# Fitting a minibinder to a mixed polar and nonpolar site on a restriction endonuclease

How do you cover nonpolar side chains without stranding the charged and polar groups between them? That was the problem posed by this largely helical site on a restriction endonuclease from Actinomycetes. All structures and binding outcomes here came from a model, and none was measured.

Target sequence: MSGTHTVLYDPHGLIEAQLPLDRTPYEALVTAVLAWKDPHLETRDYEQIALQLTGHARAVAAGVQHHAAALPKNDGRGALAEVILREAARRLSAPPEGTARCAQNRARIVRALYTRLDRLTEALPADT

Starting 64-residue binder: MLKTLDEFLKELAPEAKKKGYEVKIENGSIKVKGKTPEKKKEAFSFVKREITIYLTEKILEKNQ

The two are predicted to dock like this:
């Protein structure tokens, strides 16, 4: 097989990070990826799933970082967010692979980041 | 529906253009452009959402 290339050109998720998060279709994708039972997709399909999830994960991570920075200094959610962000960055640093395992690992990262984001946005500061 | 990714992109590009987005298929990739940053972001959101939905549907059709 020839080399992998990105279907949609935004390889570092920079454009996506500037947009409001489009959560619903990505939650559907994550659910499908984590529930699949050997779907026999082509390598290029696995690659594109991983690329889409990687870009989205980076966009969600930016949202997590933004909300964590707005928390009071002694809020434990900020410390937990930092741990999760560091682990996500470590896992996302490797190039995506065209395997079912890589796609599922990326889907778990997106889910973990959304779980964290929900905790961070649960109690809005200074609501009048 | 078991369209290949390439077949899907060939159908998606004219739909995006019909909505007023500037898109181009190059070597199996779809690239978005825009007269303004806001227009480019709108095109990007549309295309990325459609690709995500396509991939989900493909998984579900292949996953027995």

The starting design, which served as the first lead, laid its second helix across the site. All substitutions were in the binder, and target residues are labelled as such.

## Gly28Gln and Ser29Phe

Loop residue Gly28 hydrogen-bonded through its backbone to target Arg44, while Ser29, on the second strand, bonded to the target's Thr6 backbone and touched its Val7. Predicted binding was essentially unchanged. Gln28 still bonded to target Arg44, perhaps offsetting the sparse contact of Phe29.

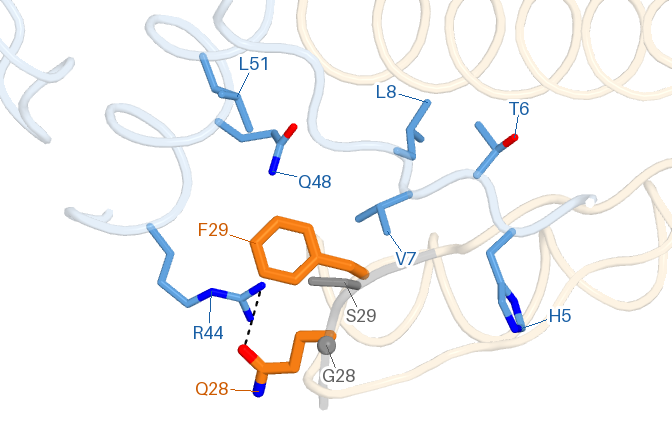
Gly28Gln and Ser29Phe near target Val7 and Arg44, with old side chains gray, new ones orange and target residues blue. These views use one predicted model apiece and draw its polar contacts as dashes; the text counts only contacts that most of the models share.

## Asp6Trp and Ile30Lys

Asp6, in the first helix, formed a salt bridge with target Arg44. Strand residue Ile30 paired backbones with target Val7 and rested against target Leu8. The variant ranked lower. Trp6 reached target His5, Lys30 made little contact, and Gly28 lost its hydrogen bond. Losing both links to target Arg44 plausibly contributed.

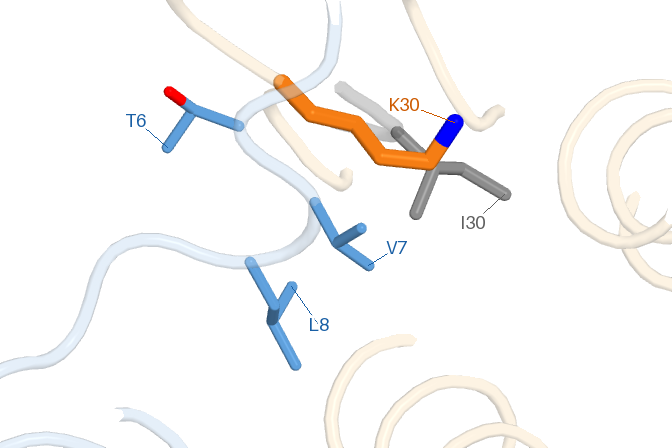
Ile30Lys beside target Thr6, Val7 and Leu8.

## Val47Met and Thr56Leu

On the second helix, Val47 touched target Leu8, and Thr56 met target Ala28 and Leu29. The predicted effect was negative. Both replacements kept those partners, but Leu60 lost target Ala32, suggesting that added bulk disturbed the helix's seating.

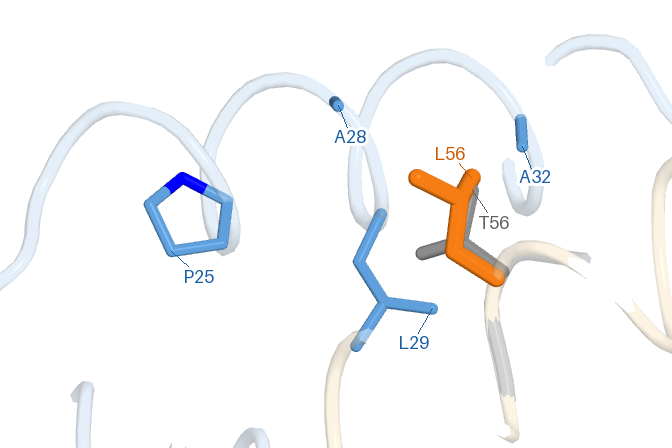
Thr56Leu beside target Ala28, Leu29 and Ala32.

## Ser29Thr and Arg49Val

Ser29 bonded to target Thr6, and helical Arg49 paired with target Asp22 while touching target Pro25. This variant ranked level with the current lead. Thr29 only grazed the target, Val49 kept just the proline contact, and Thr52 lost its bond to target Tyr26. The salt bridge appeared dispensable.

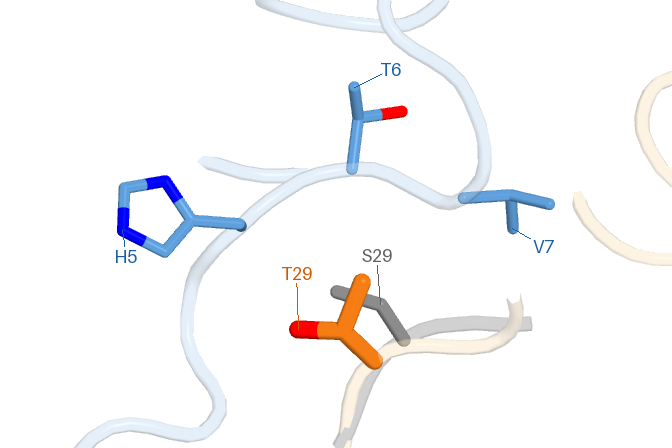
Ser29Thr near target Thr6 and Val7.

## Ser29Gly and Thr56Ala

Ser29 lay against target Val7, and Thr56 against target Ala28 and Leu29. Shrinking both was computed to be unfavorable. Gly29 lost the serine's contacts, although Ala56 kept its partners and Ile59 gained target Val33. A more flexible strand or a looser fit at binder position 56 could have been responsible.

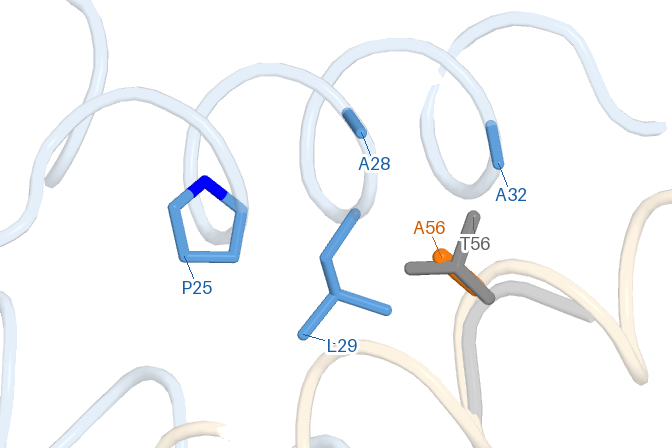
Thr56Ala facing target Ala28 and Leu29.

## Ser29Gln and Arg49Tyr

These substitutions replaced the partners of target Thr6 and Asp22, respectively. Predicted binding held steady. Gln29 bonded to target Gln48 instead, and Tyr49 rested on target Pro25, again suggesting that the arginine's charge was optional.

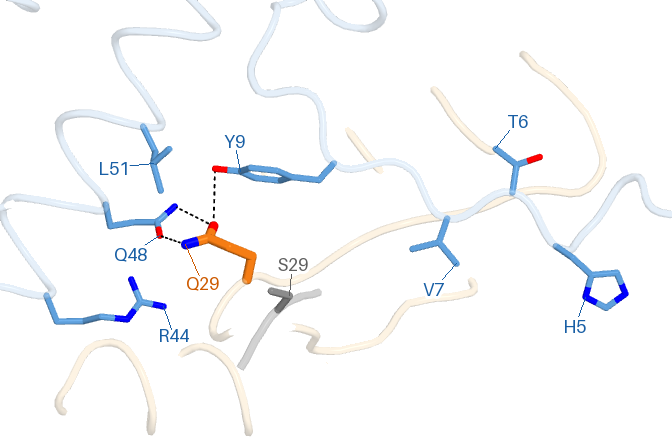
Ser29Gln among target Thr6, Val7 and Gln48.

## Lys48Leu and Lys58Tyr

Both helical lysines formed salt bridges, Lys48 with target Glu16 and Lys58 with target Asp45. Lys48 also hydrogen-bonded to target Tyr26 and Gln52. The predicted effect was neutral. Leu48 touched target Glu16, while Tyr58 bonded to target Asp45 and reached target Leu41. New packing may have balanced the lost ion pairs.

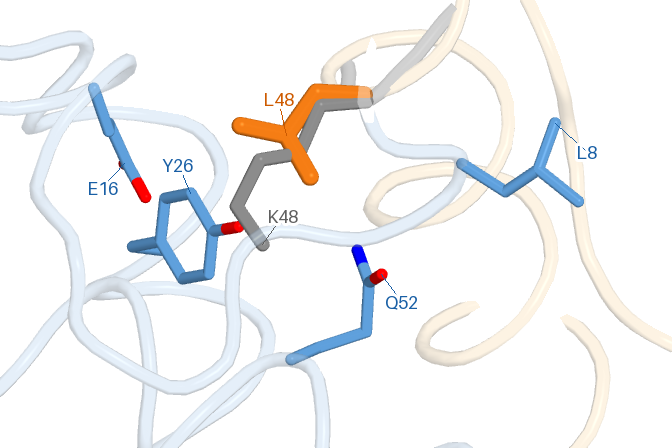
Lys48Leu among target Glu16, Tyr26 and Gln52.

## Ile30Lys and Lys48Thr

Ile30 covered target Val7 and Leu8, and Lys48 linked target Glu16, Tyr26 and Gln52. The ranking hardly moved. Lys30 lost the backbone pairing, while Thr48 touched target Tyr26 and made a backbone hydrogen bond to target Gln52. The contacts did not explain why the losses were tolerated.

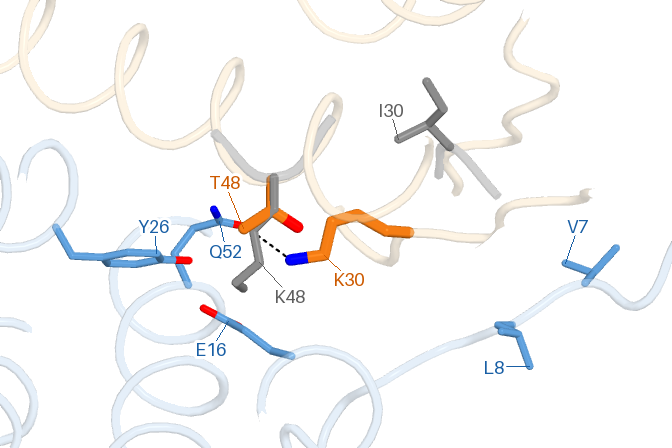
Ile30Lys and Lys48Thr with target Val7, Leu8, Tyr26 and Gln52.

## Val32Ala and Lys33Met

On the second strand, Val32 brushed target Leu8, and Lys33 had no lasting partner. Predicted binding improved, making this the current lead, and both substitutions were carried forward. Neither new residue held a target contact, and Lys48 now bonded to target Gln52 through its backbone. The benefit may have been indirect, through the binder's own packing.

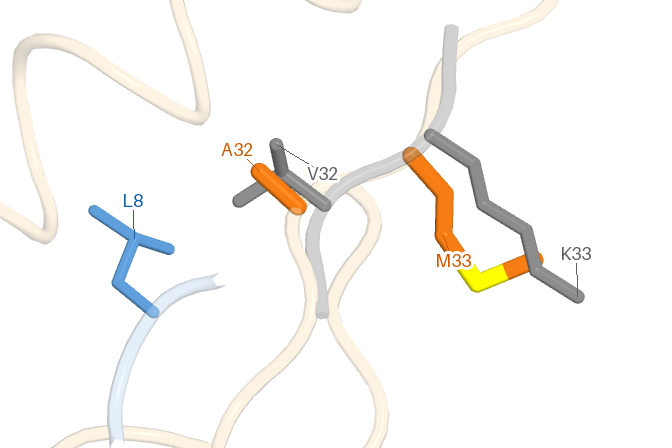
Val32Ala and Lys33Met near target Leu8.

## Asn27Gln and Ile30Lys

In the current lead, loop residue Asn27 lacked a regular target partner, and Ile30 only skimmed target Val7 and Leu8. Predicted binding was sharply reduced. Neither replacement engaged the target, and the binder shifted, bringing Ile25 against target residues Thr4 to Thr6 while Lys48 lost target Glu16 and Tyr26. That displacement probably mattered more than any local contact.

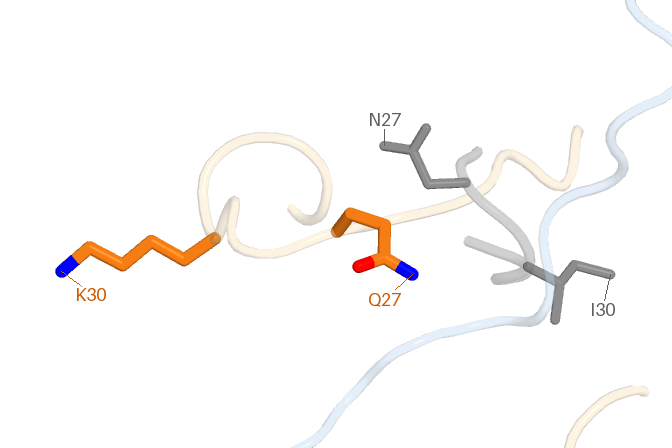
Asn27Gln and Ile30Lys, with the old binder overlaid on the new pose and no target residue close enough to draw.

## Lys40Asn and Lys62Gly

Toward opposite ends of the second helix, Lys40 lightly touched target Ile15, and Lys62 lay against target Pro39 and Leu41. The variant ranked far lower. Asn40 had no persistent contact, and Gly62 only marginal ones. Both residues suit helices less well than lysine, so fraying may have compounded the lost packing.

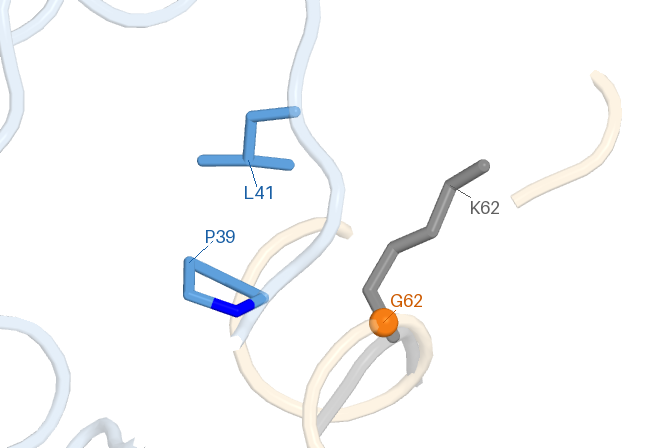
Lys62Gly beside target Pro39 and Leu41.

## Leu55Trp and Thr56Trp

Helical Leu55 contacted target Gln48 and Ile49, and Thr56 contacted target Ala28 and Leu29. Predicted binding stayed about the same. Trp55 added target Asp45, Trp56 lost target Leu29, and Ile30 paired backbones with target Tyr9. Gains and losses apparently cancelled.

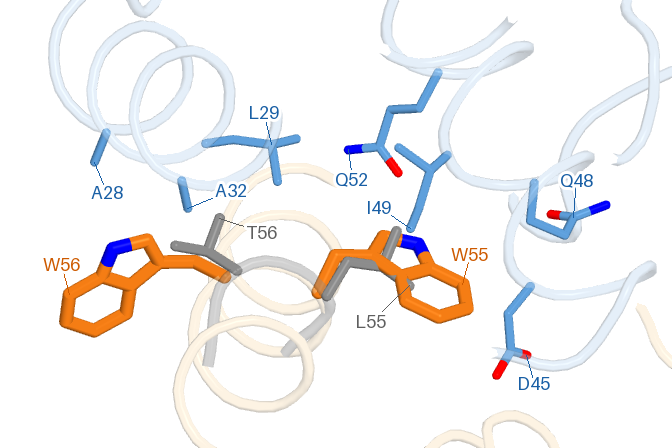
Leu55Trp and Thr56Trp with target Ala28, Leu29, Asp45 and Ile49.

## Lys48Ala and Leu60Arg

Lys48 contacted target Leu8, Glu16, Tyr26 and Gln52, while Leu60, further along the helix, met target Ala32. There was no clear predicted effect. Ala48 kept only the backbone bond to target Gln52, and Arg60 scarcely reached the target. The lysine's many contacts may have been worth little overall.

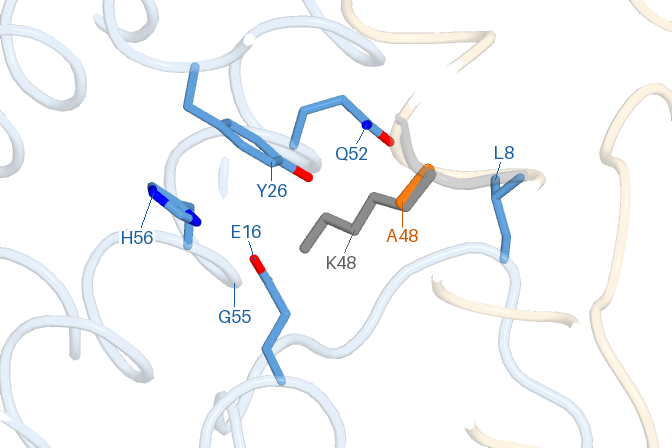
Lys48Ala near target Glu16, Tyr26 and Gln52.

## Lys40Leu and Lys48Asp

Lys40 grazed target Ile15, and Lys48 held its salt bridge to target Glu16. The pair was computed to be favorable and was carried forward into the current lead. Leu40 made only light contact with target Val7 and Ile15. Asp48 hydrogen-bonded to target Tyr26 and Gln52, despite the nearby negative charge of target Glu16. Those bonds may have outweighed the repulsion, or leucine may have stabilized the binder, but neither substitution was tested alone.

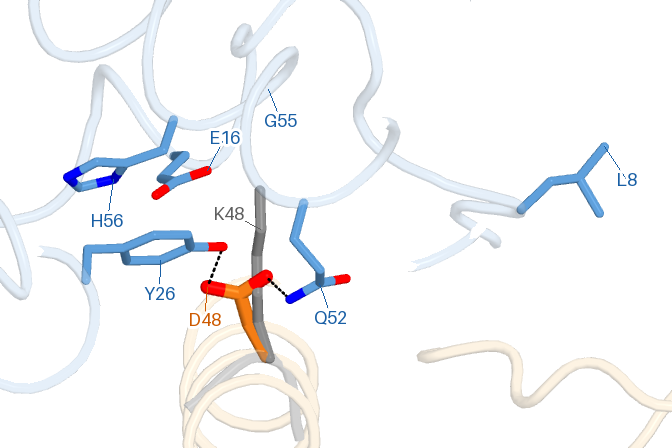
Lys48Asp among target Glu16, Tyr26 and Gln52.

## Ser29Trp and Ala32Gln

By now Ser29 only brushed target Arg44, as binder Ala32 did target Val7. Enlarging both reduced predicted binding. Trp29 lay against target Tyr9, while Gln32 found no stable partner. The contacts gave no clear cause, though binder position 32 may have preferred a small side chain.

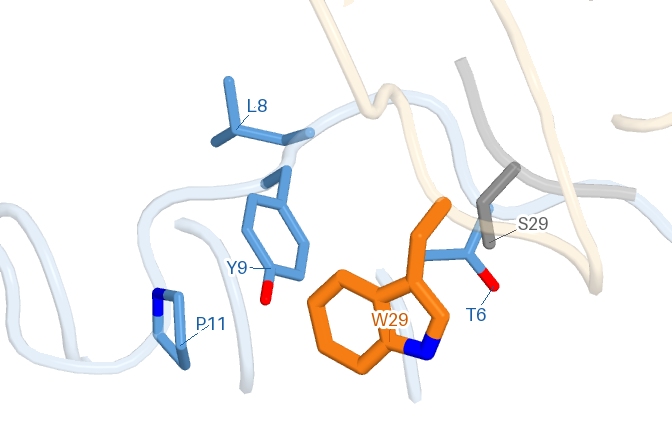
Ser29Trp near target Tyr9 and Pro11, with the old binder overlaid on the new pose.

## Ser29Gly and Lys62Ala

Ser29 sat at the edge of target Arg44, and Lys62 rested on target Leu41. Predicted binding was effectively unchanged, so the current lead stayed. Each replacement touched the same partner faintly. This tolerance suggested that the earlier Lys62Gly variant suffered from glycine's flexibility or from Lys40Asn. It also cast suspicion on Thr56Ala in the earlier Ser29Gly pair, although the backgrounds differed.

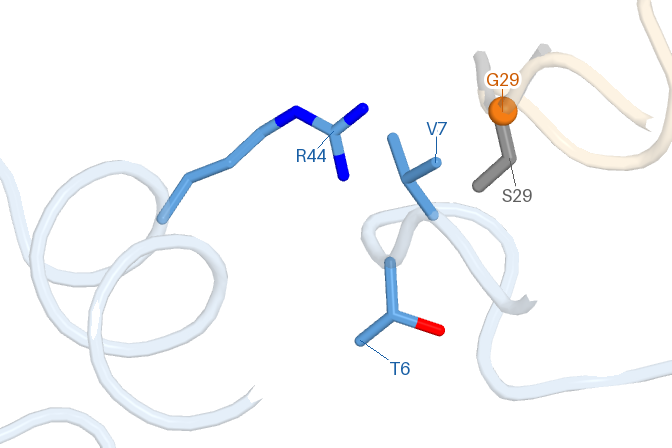
Ser29Gly near target Thr6, Val7 and Arg44.

## The resulting design

The best design carried Val32Ala, Lys33Met, Lys40Leu and Lys48Asp, and ranked far above the start in predicted binding.

Final sequence: MLKTLDEFLKELAPEAKKKGYEVKIENGSIKAMGKTPEKLKEAFSFVDREITIYLTEKILEKNQ

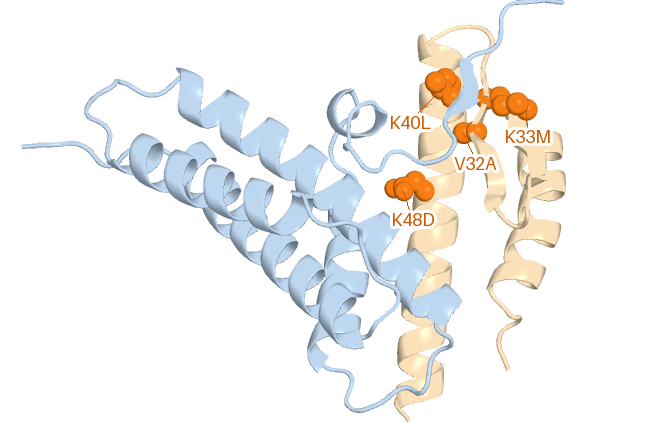
The whole final complex, with the target pale blue, the binder pale orange and the substituted side chains as orange spheres.

## What this target wants from a binder

The predictions favored a continuous helix with a largely nonpolar face. Phe44 covered target Ile15 and Leu19, while Leu55, Ile59 and Leu60 together covered target Ala32, Trp36 and Ile49. Thr52 and Thr56 combined compact packing with hydrogen bonds to target Tyr26 and the target Leu29 backbone. Around this face, Asp6 and Gly28 held target Arg44, Lys41 bonded to target Gln18, and Lys58 paired with target Asp45. Several of these positions were never varied, so their roles were inferred from structure alone.

The favored pairs were alanine and methionine at binder positions 32 and 33, and leucine at 40 with a short hydrogen-bond acceptor at 48. Salt bridges from 48 and 49 appeared optional, and 29 accepted varied side chains. Because every substitution had a partner, the warnings are tentative. The predictions argued against poor helix formers at 40 and 62, tryptophan at 6, glutamine at 32 and, in most settings, lysine at 30, and no variant replacing Thr56 ranked higher.